The target is a helix-turn-helix domain-containing protein.

Target sequence: MYITIEETAEYLNLPKSYIEELIQQKKIRALFDGEQYLVNKEQFNTHLEQMEKYKQLVEEILNEPIPEDMDVKDED

Starting minibinder sequence: LSAATRARLLRILMLAAFLLFISSEASGRLPTQRDFINAAEYKMRDEGMSAHPVKSWTERTARVVVGEFRRFLRANQ

Structure prediction before any mutation:
């Protein structure tokens, strides 16, 4: 399924300019239909499956008390 | 971390993981923890977020995510 750059940005939760940069660097594939760039959504299928797994891991990390500096240890 | 900062950091770290995944696939190179951290700090700068206050979270996330990503790559040889 092909979507626009703007739709791709929303789908990946990235800035539109960043999607444009990725296309320029040929890190993602896009087609120009004579009017706008279209991005094949299927190229992200494996990435999104792994991203969901990583999201759960990252959420656990961010819920843990990790000191940002050496002085902060509140265990009240 | 405040709830707002936690949510913002979650998005940035997920974007870094996604970019690392895409870059590794495009280049054929295994990702490193430094690659993840660089991508995350780049996105923080891009969004105006200071990297220093959240460095410990970024580094721990890099260890976990890069480790899991490398396991994924080996499982899918």
């Amino acid at each position: 399924m092909y979507i626009t750059i703007e739709e791709t940005a929303e789908y990946l939760n990235l800035p539109k300019s960043y999607i444009e940069e990725l296309i320029q660097q040929k890190k993602i594939r896009a087609l120009f239909d004579g009017e706008q760039y279209l991005v094949n959504k299927e190229q992200f299928n494996t990435h999104l499956e792994q991203m969901e797994k990583y999201k759960q891991l990252v959420e656990e990390i961010l819920n843990e008390p990790i000191p940002e500096d050496m002085d902060v240890k509140d265990e009240d | 971390l405040s709830a707002a900062t936690r949510a913002r950091l979650l998005r940035i770290l997920m974007l870094a993981a996604f970019l690392l995944f895409i870059s590794s696939e495009a280049s054929g190179r295994l990702p490193t923890q430094r690659d993840f951290i660089n991508a995350a700090e780049y996105k923080m700068r891009d969004e105006g977020m200071s990297a220093h206050p959240v460095k410990s979270w970024t580094e721990r996330t890099a260890r976990v995510v890069v480790g899991e990503f490398r396991r994924f790559l080996r499982a899918n040889q």

All structures here are computed, and every effect on binding is a prediction drawn from them, not a measurement.

## Step 1: L19Y

The modeled complex suggests that L19Y leaves binding about the same as in the parent, the best design so far (here the starting one). In binder helix 1, L19 rests against target Y18, whereas the larger tyrosine meets target L22 and K27. The exchange appears to be even, and L19 stays.

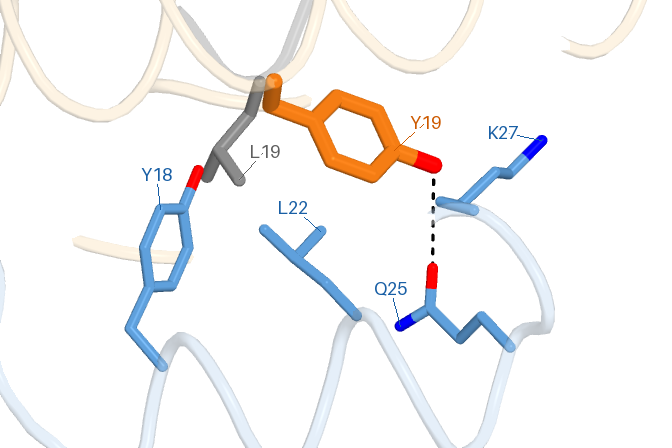
L19Y, with the old side chain in gray, the new one in orange, and target Y18, L22, Q25 and K27 in blue. The close-ups each come from a single predicted structure, whose polar contacts are dashed; only those that persist from model to model count as bonds in the text.

## Step 2: L15Q

Predicted affinity following L15Q turns out higher. Both side chains at this helix 1 position contact target L14, but the glutamine amide also hydrogen-bonds to the backbone of target N13, a likely source of the gain. Elsewhere, binder A26 reaches target K27, and binder E68 loses its salt bridge to target K53. Q15 is carried forward.

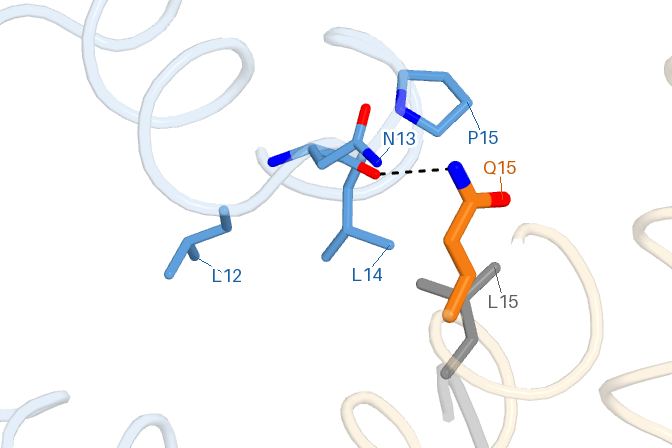
L15Q beside target L12, N13, L14 and P15.

## Step 3: K43F

If K43F is introduced, the computed verdict for binding is essentially no change. In binder helix 2, K43 lies against target P15 and Y18; phenylalanine keeps Y18 and trades P15 for L14. Binder T61 gains contact with target I61, while binder R6 loses its hydrogen bond to target N63. The parent is retained.

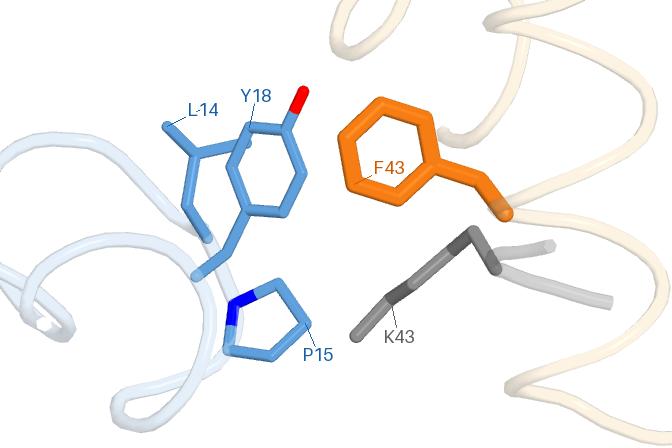
K43F near target L14, P15 and Y18.

## Step 4: W57I

In the event of W57I, affinity is expected to stay put. W57, in binder helix 3, covers target I61, L62, E64 and I66, while the smaller isoleucine reaches only I66. The hydrogen bond from binder R6 to target N63 also disappears. The contacts do not explain why these losses cost so little, and W57 stays.

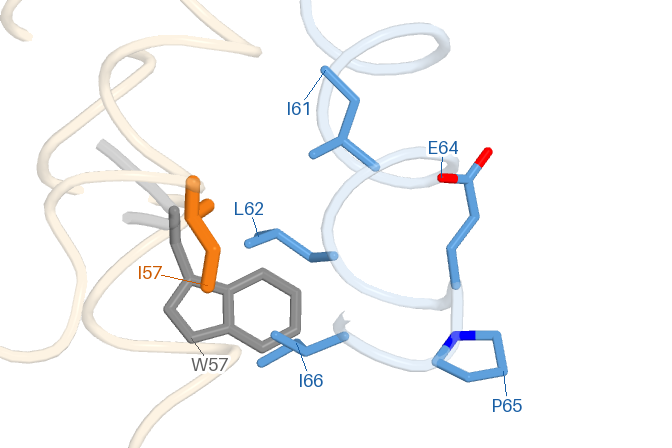
W57I with target I61, L62, E64 and I66.

## Step 5: W57H

With W57H, the binder is predicted to hold the target about as firmly. The smaller ring keeps target L62 and I66 but gives up I61 and E64, and binder M14 loses target V58. The full breadth of tryptophan seems unnecessary, though the change is not adopted.

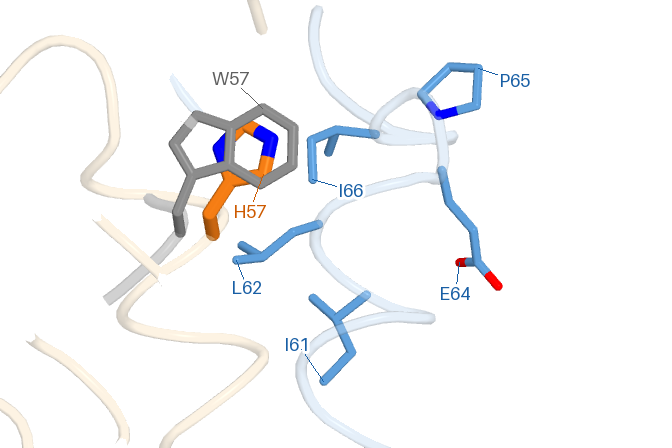
W57H alongside target I61, L62, E64 and I66.

## Step 6: S56R

For the S56R variant, the predicted binding result is parity with the parent. S56, in binder helix 3, only grazes target I66 and M70, whereas the longer arginine settles against I66. This contact apparently adds little, and serine is kept.

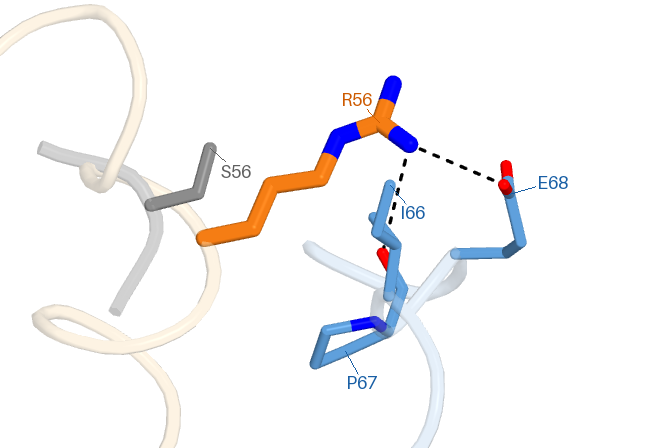
S56R near target I66, P67 and E68.

## Step 7: G67N

The modeled complex suggests that G67N does not appreciably alter binding. Neither residue at this helix 3 position makes lasting contact with the target, which fits the neutral result. The parent stands.

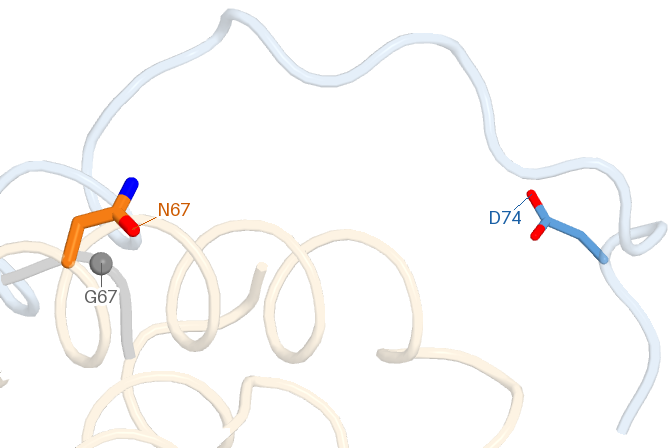
G67N shown with target D74.

## Step 8: F21L

Computed affinity following F21L turns out about unchanged. In binder helix 1, F21 contacts target H47, Q50 and M51; leucine exchanges Q50 for Y54. Among other shifts, binder F18 trades target H47 for I28, and binder E68 regains its salt bridge to target K53. Either hydrophobic side chain seems adequate, and F21 remains.

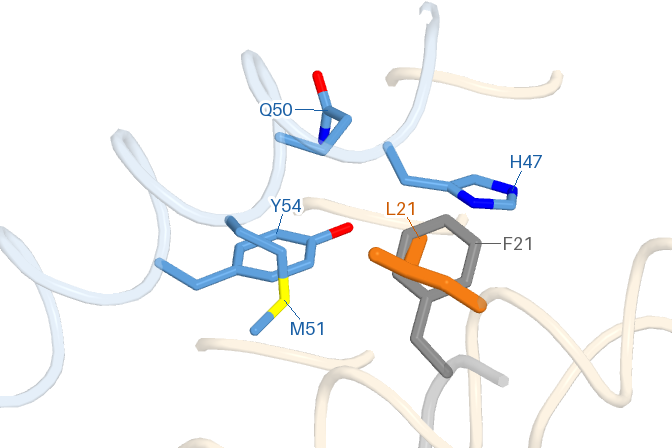
F21L beside target H47, Q50, M51 and Y54.

## Step 9: I22Q

If I22Q is introduced, the predicted verdict for binding is impairment. I22, in binder helix 1, nestles among target L22, K27, I28, F44 and H47. Glutamine replaces this packing with hydrogen bonds to target H47 and the K27 backbone, while binder Q15 loses its bond to target N13. The new polar bonds probably cannot repay the loss of packing in a largely nonpolar site, and the change is dropped.

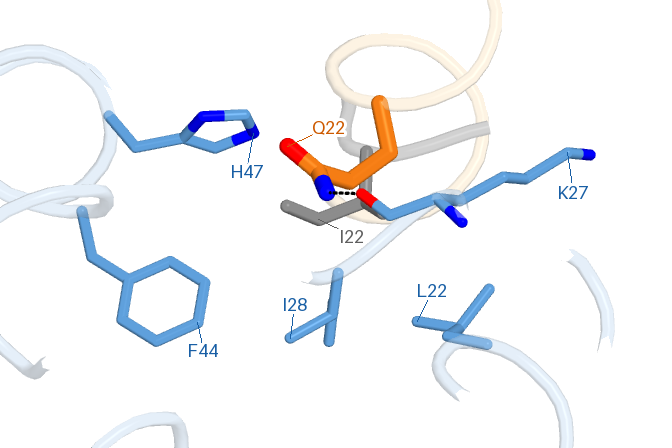
I22Q among target L22, K27, I28, F44 and H47.

## Step 10: W57R

In the event of W57R, modeled affinity stays roughly level. Arginine keeps target L62 and I66, loses I61 and E64, and forms a salt bridge with target D71. Binder F21 also shifts from target H47 and Q50 to Y54. The charge pair brings no evident net benefit, so W57 is retained.

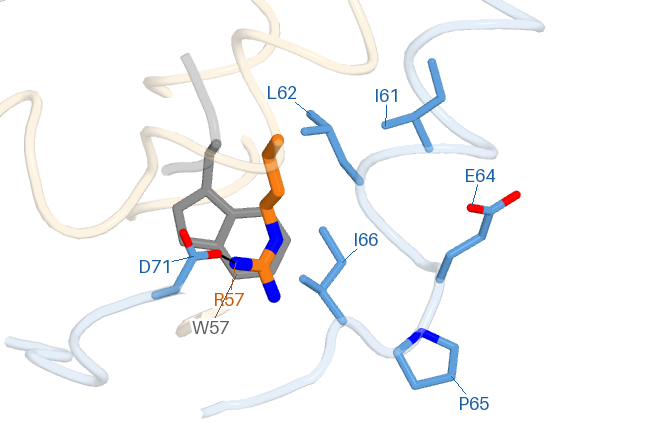
W57R with target I61, L62, E64, I66 and D71.

## Step 11: E68F

With E68F, the binder is expected to grip the target much as before. Both side chains at this helix 3 position lie against target Y54 and L57. Binder F69 gains target M51 and Y54 as binder V65 loses Y54, so packing seems merely redistributed. E68 stays.

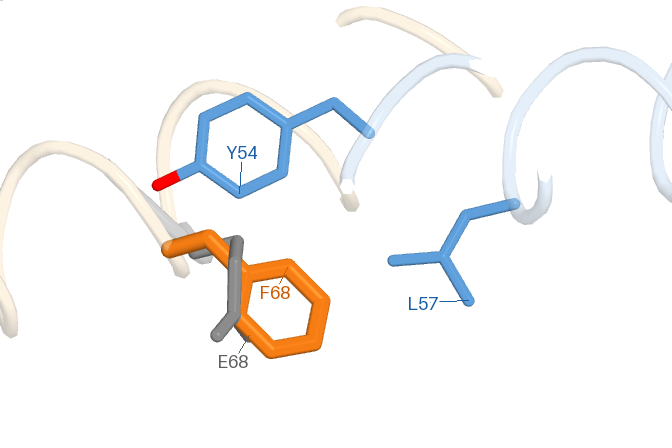
E68F next to target Y54 and L57.

## Step 12: K43I

For the K43I variant, the predicted binding result is a large gain over the parent. Isoleucine gives up lysine's contact with target P15 but keeps Y18, and binder D46, a turn along helix 2, now meets Y18 too. Because phenylalanine brought no gain here, hydrophobicity alone is an unlikely explanation. A compact, branched side chain may let the helix sit better against the tyrosine ring. I43 is carried forward.

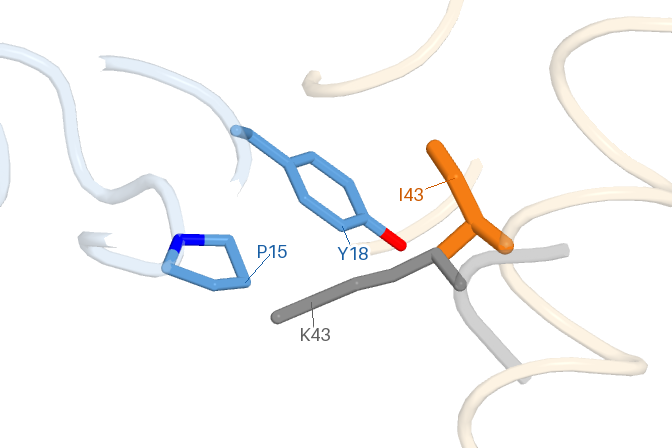
K43I beside target P15 and Y18.

## Step 13: F69M

The modeled complex suggests that F69M greatly tightens binding relative to the parent. F69, in binder helix 3, only brushes target Y54, whereas methionine rests against it. Its flexible chain may fit where a rigid ring cannot, although this contact alone hardly explains the size of the gain. M69 joins Q15 and I43 in the parent.

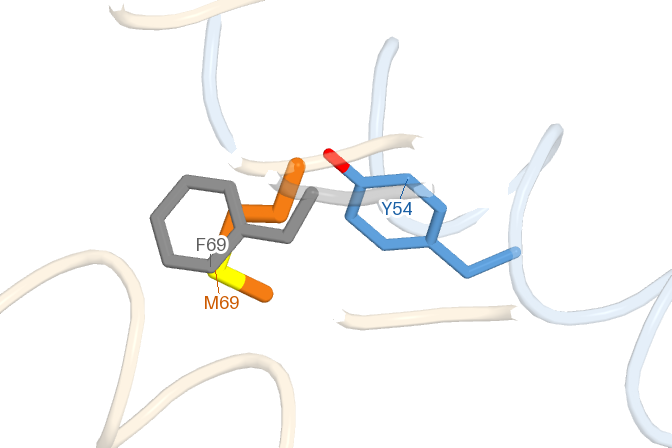
F69M with target Y54.

## Step 14: W57F

Predicted affinity following W57F turns out much the same. Phenylalanine keeps target L62 and I66 but not I61, and binder L13 loses target L62. Every replacement tried here preserves contact with target I66, which may be all this position needs. W57 remains.

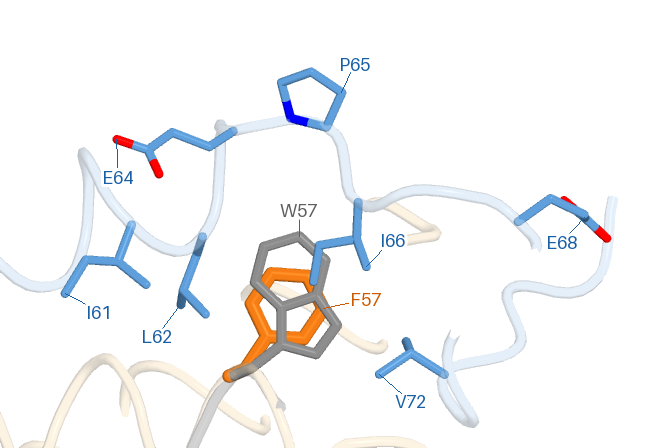
W57F near target I61, L62 and I66.

## Step 15: E25S

If E25S is introduced, the modeled verdict for binding is no real change. Serine preserves the hydrogen bond from this helix 1 position to target H47, without glutamate's additional packing. Other shifts may cancel out: binder S23 gains target K27, for example, while binder F18 loses target H47. E25 is kept.

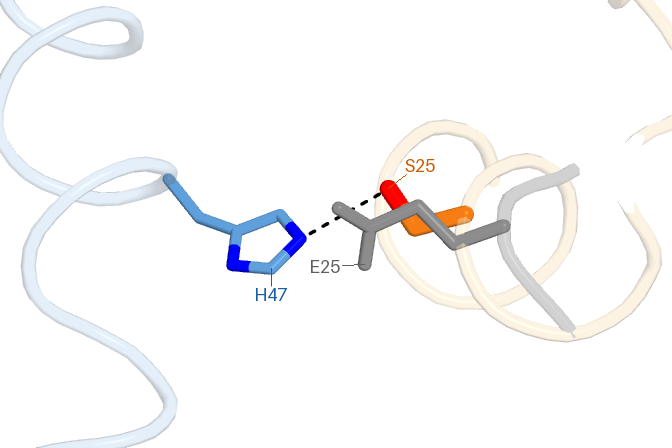
E25S beside target H47.

## Step 16: F18V

In the event of F18V, affinity is predicted to fall sharply. F18, in binder helix 1, spans target L12, L14, F44, H47 and M51, and valine cannot reach L12 or F44. Binder E25 also loses its hold on target H47, and binder M14 loses target V58. Valine probably underfills a hydrophobic pocket, and new contacts from binder I22, S23 and T61 do not compensate. F18 stays.

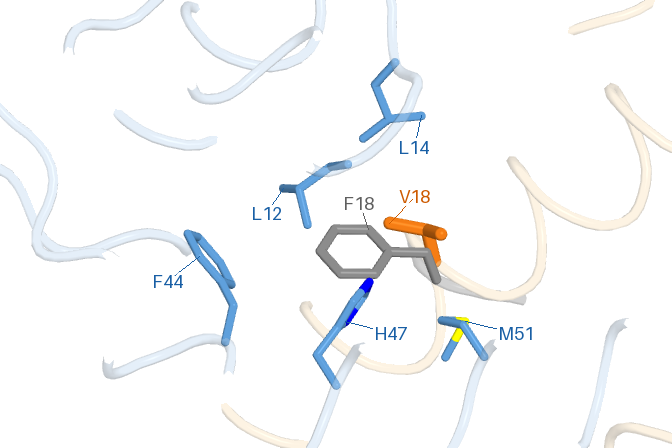
F18V among target L12, L14, F44, H47 and M51.

## Step 17: L1V

With L1V, the modeled binder holds the target about as firmly. L1, in the binder's N-terminal loop, only skims target L62, and valine finds no consistent partner, so the position appears peripheral. Binder W57 loses target I61 without evident cost. The parent is retained.

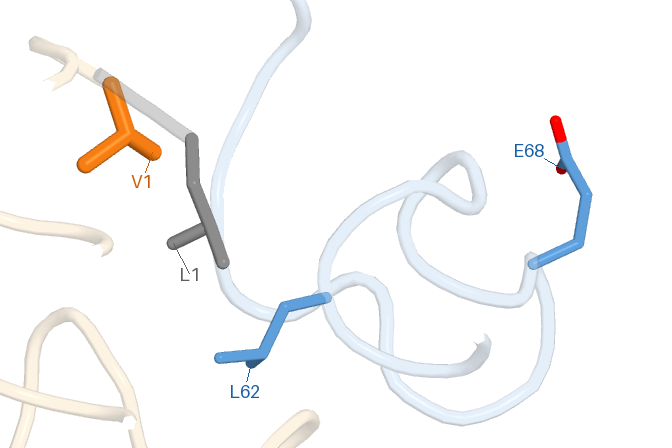
L1V shown with target L62 and E68.

## Step 18: P53R

For the P53R variant, computed binding is on a par with the parent. Proline in this binder loop has no regular target partner, and arginine makes only glancing contact with target D76, probably too little for their opposite charges to matter. P53 stays.

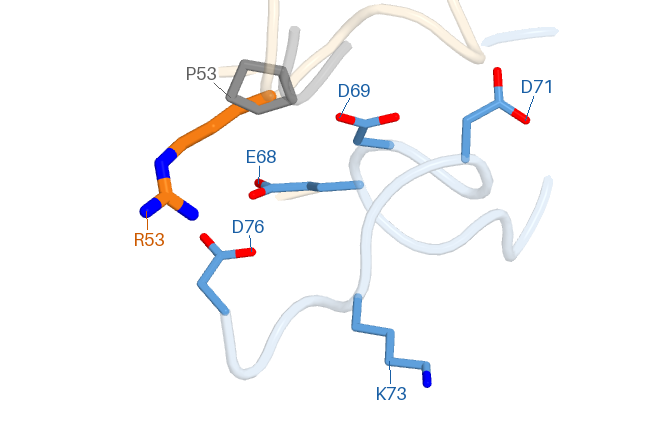
P53R with target E68, D69, D71, K73 and D76.

## Step 19: M69A

The modeled complex suggests that M69A loosens binding relative to the parent. Alanine still contacts target Y54, and binder L10 and Y42 gain target L62 and Y18, respectively, so the contact pattern does not explain the loss. A methyl group plausibly covers less of the ring than methionine does. M69 is kept.

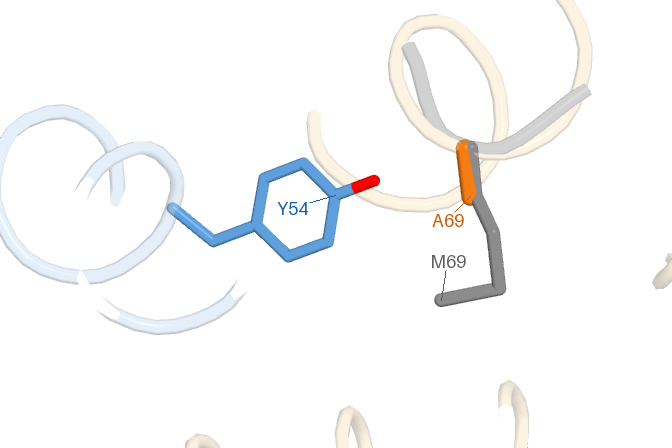
M69A next to target Y54.

## The best design and what the target favors

The best design is L15Q+K43I+F69M. It is predicted to bind far better than the start, and its interface is modeled with confidence.

Final sequence: LSAATRARLLRILMQAAFLLFISSEASGRLPTQRDFINAAEYIMRDEGMSAHPVKSWTERTARVVVGEMRRFLRANQ

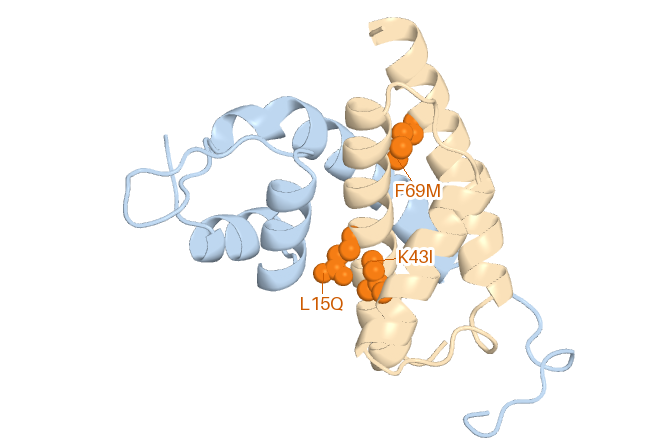
The whole final complex, with the target in pale blue, the binder in pale orange and the side chains of L15Q+K43I+F69M as orange spheres.

The predictions favor a mostly hydrophobic face on binder helix 1, with a large ring at position 18 and a nonpolar side chain at 22, near target F44 and H47. Binder L10, L13, M14, T61 and V64 extend the interface along the target helix around V58, though their importance is untested. Around this core, the models prefer glutamine at binder 15 for the backbone of target N13, isoleucine at 43 against target Y18, and methionine at 69 against target Y54.

Binder positions 1, 19, 21, 25, 53, 56, 57, 67 and 68 tolerate the replacements tried, and arginines near the target's acidic tail bring no predicted advantage. The changes the predictions disfavor are shrinking binder F18 to valine, trimming M69 to alanine, and trading the nonpolar packing of I22 for the hydrogen bonds of glutamine.